# Side chains at the interface of a minibinder and a Cryobacterium single-stranded DNA-binding protein

The surface this minibinder covered on the Cryobacterium single-stranded DNA-binding protein was a patch of β-strands and adjoining loops, with aromatic and aliphatic side chains flanked by charged ones. The 63-residue binder laid its first helix across the patch and paired a short strand with one of the target's. All structures and binding outcomes here came from computation, with no experimental measurement behind them.

Target sequence: MTLHTQQSLSGFIASEAQQSVTENGETRFSVRIGQPHFRREDNGSFTVLEPTFHDLVAYRATADRALTRFAKGDSFIAEGYVRNFEIERDGEIIQREEFIAKKIGHDLARTNYDVDRKTRRSATGPERDASAVQQVISAEATPVRTGSSVLGI

Starting binder: DEEAERQLEDLAPDLMRFLYLNGFRVEVTFPGGLSARQLIVEVQRTWRQFEAEAARRRAAAAQ

Predicted starting complex, target first:
């Protein structure tokens, strides 16, 4: 049995998202994304370059969720593929490419968020949110810090 | 060392994103001959300098 993999893309959201609808009535999410670039020189120096920008597109359920969950500046990881196509502009044929995101998520290391694992509510009880903050009642708890160095961003 | 190299690989993209989102259109070069750990320190120091500059720009724009 062989691992099944897909191509991935990572970067940051570089524009406001655009919402549209395809000819088949499907939701379309479109956004510019930025990719990092850097260069290591022969003498060992290291240069952080300006980003390059590209189009990322998602459809249907992925688009619906992305429209409300991503904002400019957010870091992301997406799984999908590159699509190449042509457009006509001022009488010229221009080659374009876009990444079609079958899946997209926030880059965990670069995003502070909680995962909501709420189960479906019982129809007979008061609403209870599984993510609700527990009250700490312990009177003797003195925190012990056993920290180690983490990334210094 | 390997851990420091991984940290640098994360830090450099983060600096680039910060620079772009804050309106800086620059390339930033760090000197050669530094270990990965020393480079991390230099990147972080440079980042703080740009943070201060971004804050100055925001303050000036608000006047």
């Amino acid at each position: 049995m062989t691992l099944h993999t897909q191509q991935s893309l990572s970067g940051f959201i570089a524009s406001e998202a655009q919402q549209s609808v395809t000819e088949n009535g499907e939701t379309r999410f479109s956004v510019r994304i930025g990719q990092p670039h850097f260069r290591r020189e022969d003498n060992g120096s290291f240069t952080v370059l300006e980003p390059t920008f590209h189009d990322l597109v998602a459809y249907r359920a992925t688009a619906d969720r992305a429209l409300t969950r991503f904002a400019k500046g957010d870091s992301f990881i997406a799984e999908g593929y590159v699509r190449n196509f042509e457009i006509e502009r001022d009488g010229e044929i221009i080659q374009r490419e876009e990444f079609i995101a079958k899946k997209i998520g926030h880059d965990l290391a670069r995003t502070n968020y909680d995962v909501d694992r709420k189960t479906r509510r019982s129809a007979t009880g008061p609403e209870r949110d599984a993510s609700a903050v527990q009250q700490v009642i312990s009177a003797e708890a003195t925190p012990v810090r056993t920290g180690s160095s983490v990334l210094g961003i | 060392d390997e851990e420091a190299e991984r940290q640098l690989e994360d830090l450099a993209p983060d600096l680039m994103r910060f620079l772009y989102l804050n309106g800086f259109r620059v390339e930033v070069t760090f000197p050669g001959g530094l270990s990965a750990r020393q480079l991390i320190v230099e990147v972080q120091r440079t980042w703080r300098q740009f943070e201060a500059e971004a804050a100055r720009r925001r303050a000036a724009a608000a006047q």

Each step made one substitution in the binder and was compared with the reference, meaning the best design up to that point.

## The first helix and the paired strand

The first step was R17I, in the binder's first helix. The arginine had packed against target F12 and donated a hydrogen bond to the backbone of target G73. The predicted effect was strongly negative, and the starting design remained the reference. The variant could not be placed on the target with confidence. Isoleucine is short, branched and unable to donate a side-chain hydrogen bond, so it probably could not replace an arginine that combined packing with a long polar reach.

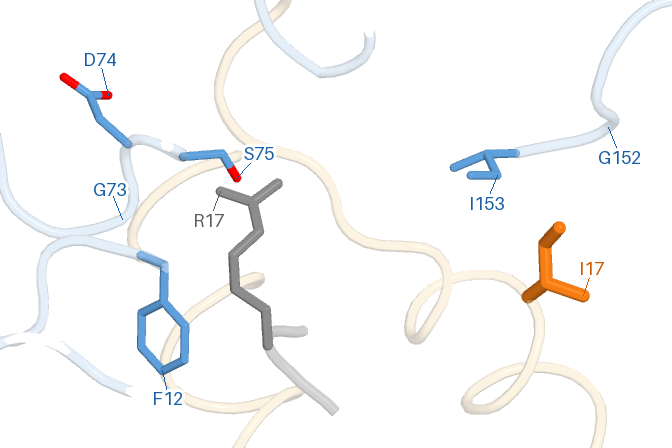
R17I laid onto the earlier pose near target F12, G73 and S75, with the old side chain gray, the new one orange and target residues blue. Here and below, any dashes link polar atoms that lie close in one sampled model; the discussion ignores those that don't recur across predictions.

F30Y added a hydroxyl in the binder's strand, where F30 made a backbone-to-backbone hydrogen bond with target F46. The predicted effect was neutral, and the substitution was not kept. Tyrosine preserved that bond and also packed on F46, while the pose shifted and binder E9 came against target F38. A similar aromatic ring seemed to be acceptable, although the added contacts brought no clear benefit.

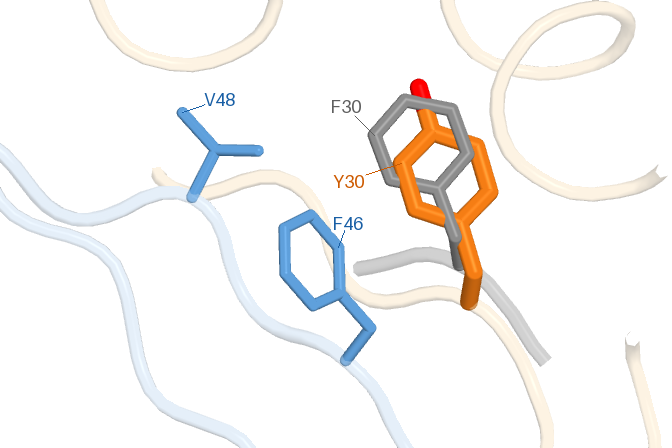
F30Y beside target F46 and V48, with the old binder laid onto the new pose.

F30E put an acid at the same position, again in place of the phenylalanine whose backbone paired with target F46. This time the predicted effect was severely negative, so F30 stayed, and no reliable pose emerged for the variant. Glutamate has the same backbone groups, which points to the side chain as the cause. An aromatic ring may help hold the strand in position, whereas a charge is costly in nonpolar surroundings.

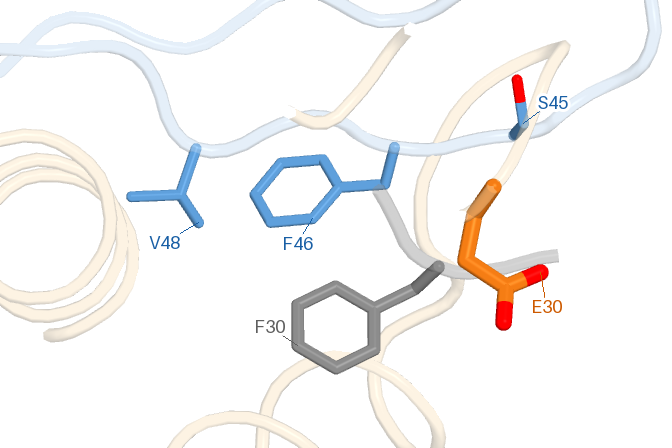
F30E laid onto the earlier pose, with target S45, F46 and V48.

Next door, T29W replaced a threonine that hydrogen-bonded to target T47. With an essentially neutral predicted effect, it left the reference unchanged. The pose shifted, and tryptophan packed on target S45 and hydrogen-bonded to it. One local interaction had apparently been traded for another of similar value.

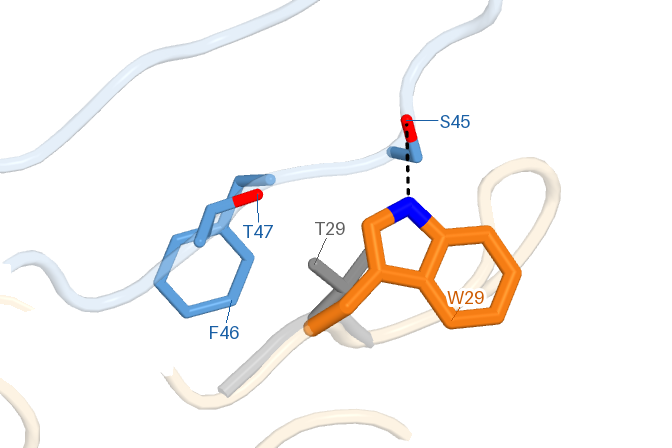
T29W with target S45, F46 and T47.

Back in the first helix, P13K replaced a proline that rested on target P36 and F38. The predicted effect was positive, and this variant became the reference. In a shifted pose, lysine packed on P36 and binder E9 gained contact with target F38. The lysine formed no salt bridge, so its charge was not an obvious explanation. Proline lacks the backbone NH that a helix uses for hydrogen bonding, and removing it may have let the helix settle better.

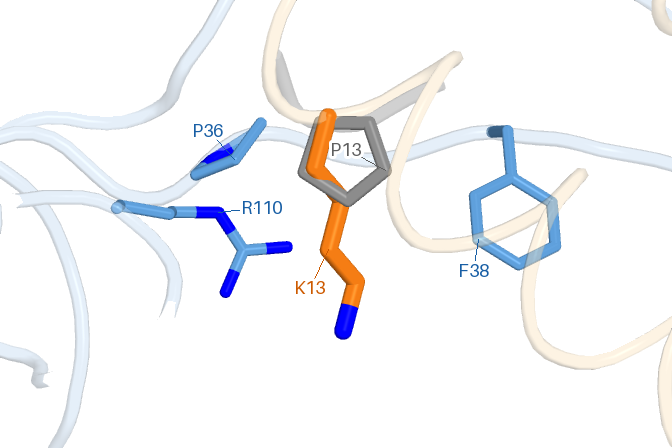
P13K with target P36, F38 and R110.

## The start of the first helix, and the second helix

E5W, near the binder's N-terminus, replaced a glutamate that formed a salt bridge with target R40. The predicted effect was negligible, and E5 was retained. Tryptophan packed against R40, as aromatic rings often do with arginine. Either that contact compensated for the salt bridge, or the bridge had contributed little.

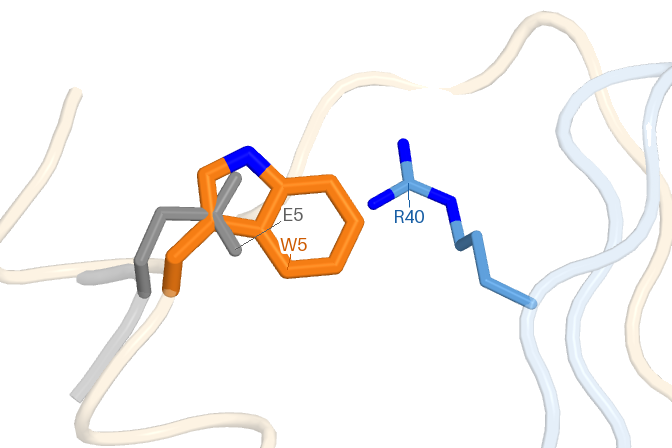
E5W beside target R40.

R37E reversed a charge in the binder's second helix, at a residue with no consistent target contact. This step was neutral in its predicted effect and was not carried forward. The pose moved, but glutamate found no lasting partner either, as expected for a position away from the interface.

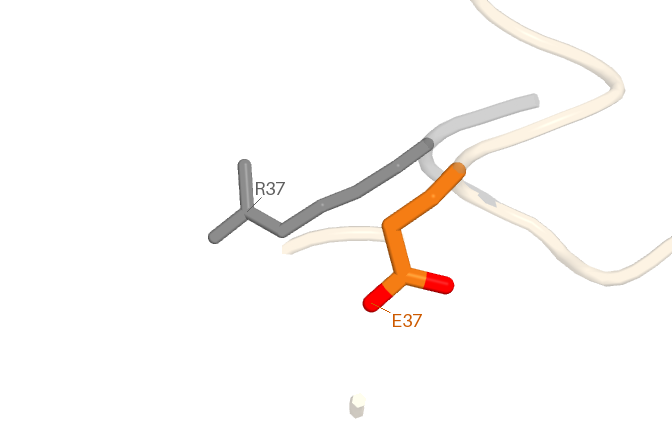
R37E, with no target residue close enough to be drawn.

Farther along that helix, A55E replaced an alanine that also made no regular contact with the target. Again the predicted effect was neutral, and the reference stood. The glutamate stayed clear of the interface. Elsewhere, binder E27 came close to the like-charged target E50, with no evident net cost.

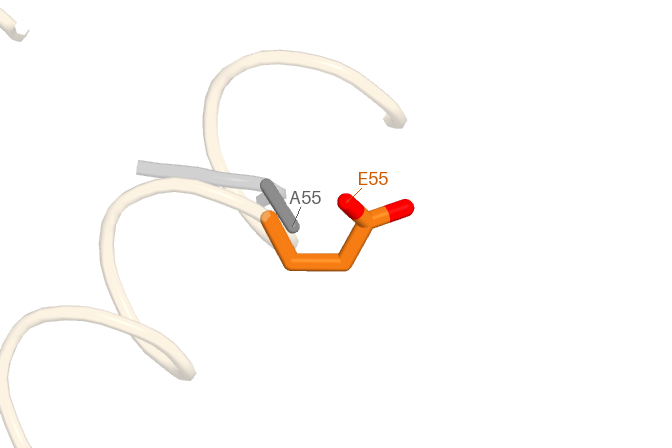
A55E, with no target residue near enough to show.

## The target's V48 to P51 stretch

E27R changed the binder loop leading into the strand, where glutamate had packed on target L49. The predicted effect was negative, and E27 was kept. Arginine lost the L49 contact and lay near target R39. Repulsion between those positive charges, together with the lost packing, was the likely cause.

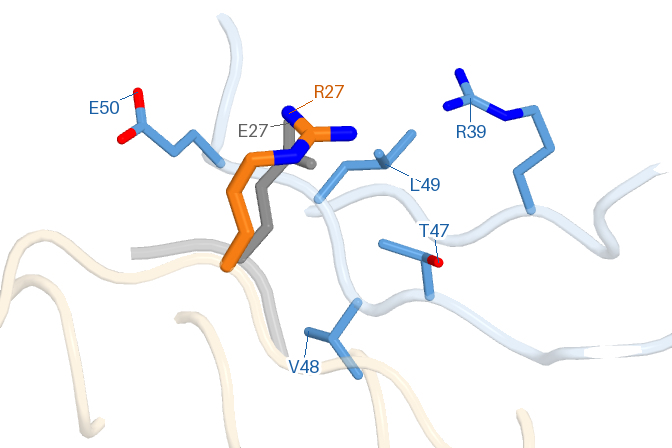
E27R with target R39, L49 and E50.

M16G removed a side chain from the first helix. In the reference, that methionine packed against target P36, V48, L49, E50 and P51. The predicted effect was strongly positive, and the variant, now carrying both P13K and M16G, became the reference. Glycine only grazed V48, L49 and P51, while binder A12 packed on target F38, a contact it had also made in the starting design. Glycine usually destabilizes a helix, so the gain suggested a steric explanation: methionine may have crowded this spot and kept the rest of the helix from seating well.

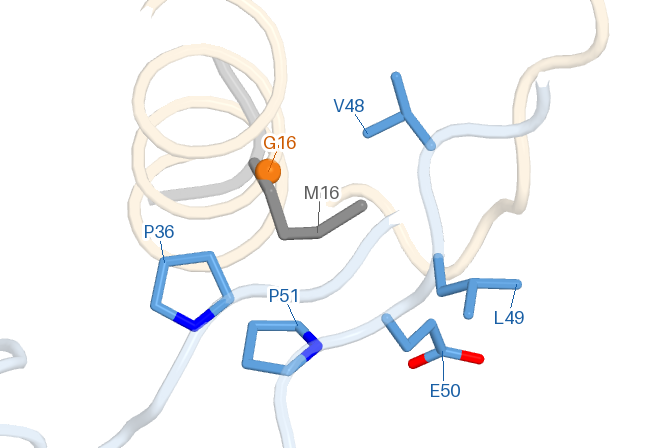
M16G with target P36, V48, L49 and P51.

G16R then put a long, charged side chain where glycine had only brushed target V48, L49 and P51. A large negative predicted effect followed, and glycine stayed. Arginine packed on target P36, V48, E50 and P51, hydrogen-bonded to the L49 backbone and formed a salt bridge with E50. The pose shifted, bringing binder Y20 to target A14 and giving binder D10 a backbone hydrogen bond to target R110, but binder A12 and K13 both lost target F38. As with methionine, bulk here seemed to compromise the fit of the helix, however attractive the side chain's own contacts looked.

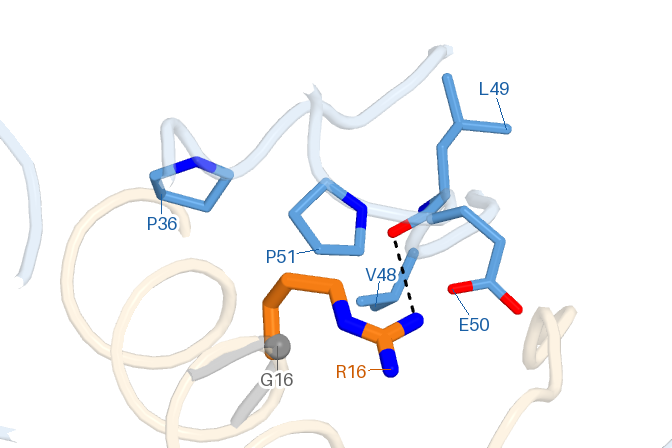
G16R with target P36, V48, L49, E50 and P51, with the old binder laid onto the new pose.

## The aromatic residues and their charged neighbors

L8E replaced a leucine in the first helix that packed on target F46. Its predicted effect was negative, so the reference kept L8. The glutamate formed a salt bridge with target R40, but the F46 packing disappeared, as did the bridges from binder E5 to R40 and from binder R25 to target E50. The design had probably given up useful nonpolar contact for a charge pair that merely replaced an existing one.

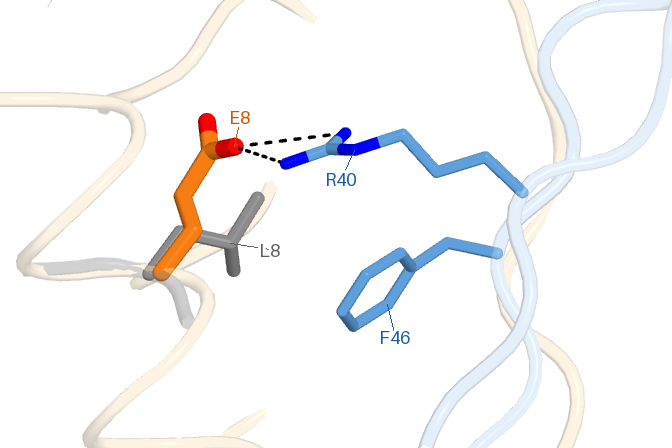
L8E with target R40 and F46.

Y20L, later in that helix, replaced a tyrosine lying against target F12, P51 and F53. The predicted effect was about neutral, and tyrosine remained. Leucine packed on the same residues, and binder R25 added packing against target E50. This pocket appeared to need hydrophobic bulk, with no particular requirement for the ring or its hydroxyl.

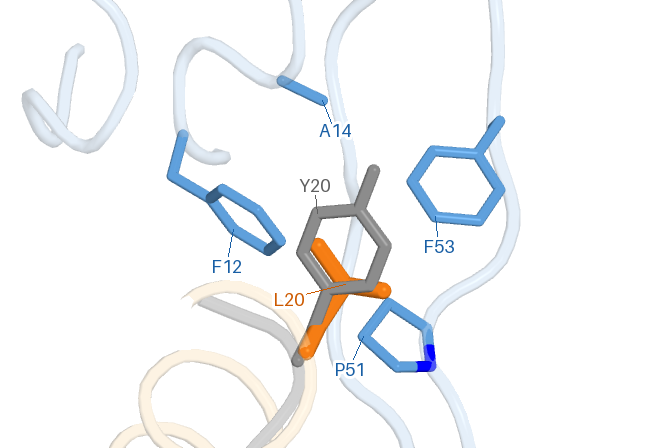
Y20L with target F12, P51 and F53.

D14P replaced a first-helix aspartate that both packed on target R110 and formed a salt bridge with it. There was no appreciable predicted effect, and the substitution was dropped. Proline kept the packing without the bridge, and binder R17 lost a hydrogen bond to target S75. Neither polar contact seemed essential. The contacts did not explain why proline was tolerated here when replacing it one position earlier had helped.

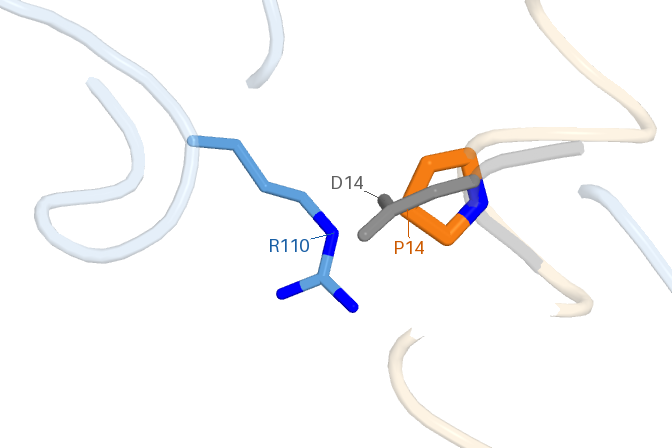
D14P beside target R110.

In the binder's loop, R25K exchanged one positive residue for another at a salt bridge with target E50. The predicted effect came out negative, and arginine was retained. Lysine made only slight contact with E50, and new packing by binder V26 on target L49, E50 and P51 did not compensate. Arginine's longer reach and broad guanidinium group probably suited this pairing better.

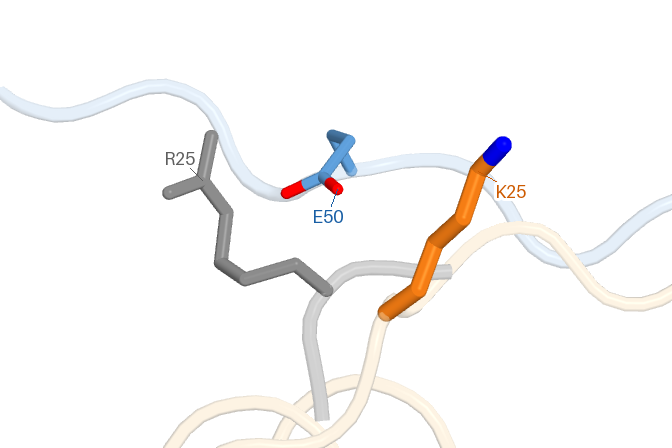
R25K beside target E50.

E5N revisited the binder glutamate that formed a salt bridge with target R40. As with tryptophan, the predicted effect was neutral, and the reference did not change. Asparagine hydrogen-bonded to R40. With acidic, aromatic and neutral polar side chains performing alike, this salt bridge appeared dispensable.

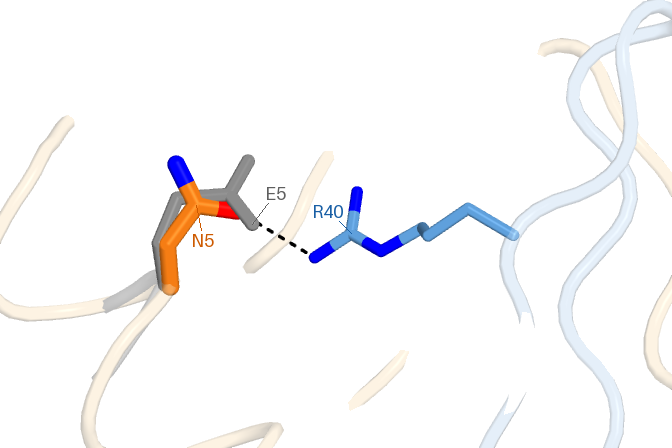
E5N beside target R40, with the old binder laid onto the new pose.

A12E replaced a first-helix alanine that packed on target F38 and F46. Here the predicted effect was negative, and alanine stayed. Glutamate still touched both rings and reached target R40 to form a salt bridge, while binder E5 lost its own bridge to R40 and binder K13 lost target F38. Since the E5 bridge had been replaceable, the likelier cost was crowding a larger, charged side chain against the aromatic pair.

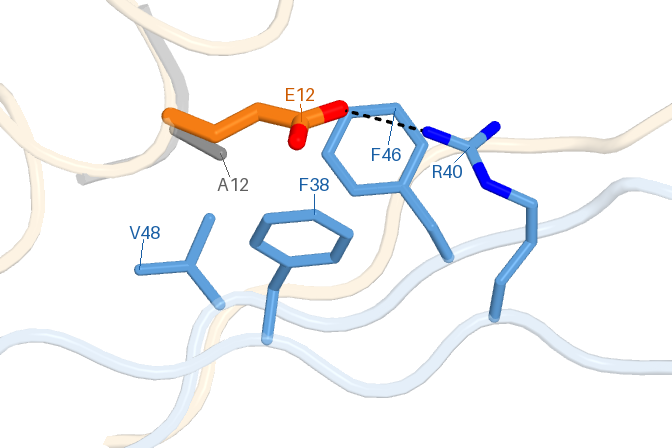
A12E with target F38, R40 and F46.

## The complete interface

The best design overall carried P13K and M16G. Its predicted binding was far better than that of the starting design, and its interface was modelled with confidence.

Final binder: DEEAERQLEDLAKDLGRFLYLNGFRVEVTFPGGLSARQLIVEVQRTWRQFEAEAARRRAAAAQ

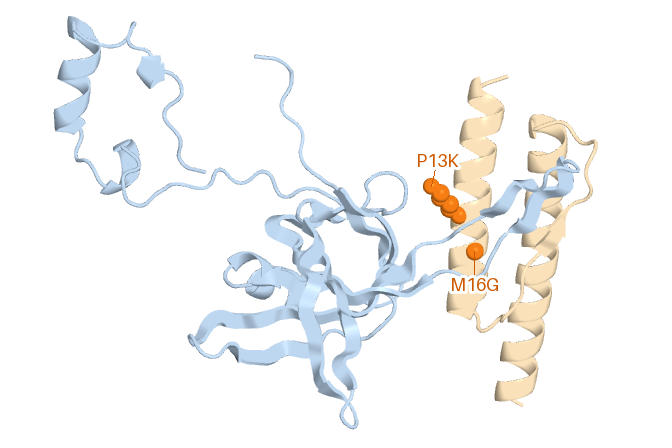
The final complex, with the target pale blue, the binder pale orange and the side chains that differ from the start shown as orange spheres.

The predictions favored a first helix that fitted closely against the target's nonpolar surface. At target F38 and F46, that meant hydrophobic leucine at binder position 8 and small alanine at 12, with lysine preferred to proline at 13. Facing the target's V48 to P51 stretch, glycine at binder position 16 did far better than methionine or arginine. The pocket of target F12, P51 and F53 accepted either tyrosine or leucine at binder position 20.

Among the polar contacts, the predictions favored arginine at binder position 17, reaching target F12 and the G73 backbone, and arginine at 25, paired with target E50. The binder's strand paired with the backbone of target F46 and V48, and did well with an aromatic residue at position 30. Binder positions 5, 14 and 29 tolerated the substitutions tried, as did 37 and 55 in the second helix.

The changes to avoid, according to these predictions, were bulk at binder position 16, glutamate at 8, 12 or 30, a positive charge at 27 near target R39, and the shorter replacements tried for R17 and R25. New salt bridges did not rescue substitutions that disturbed the helix's packing on target F38 or F46.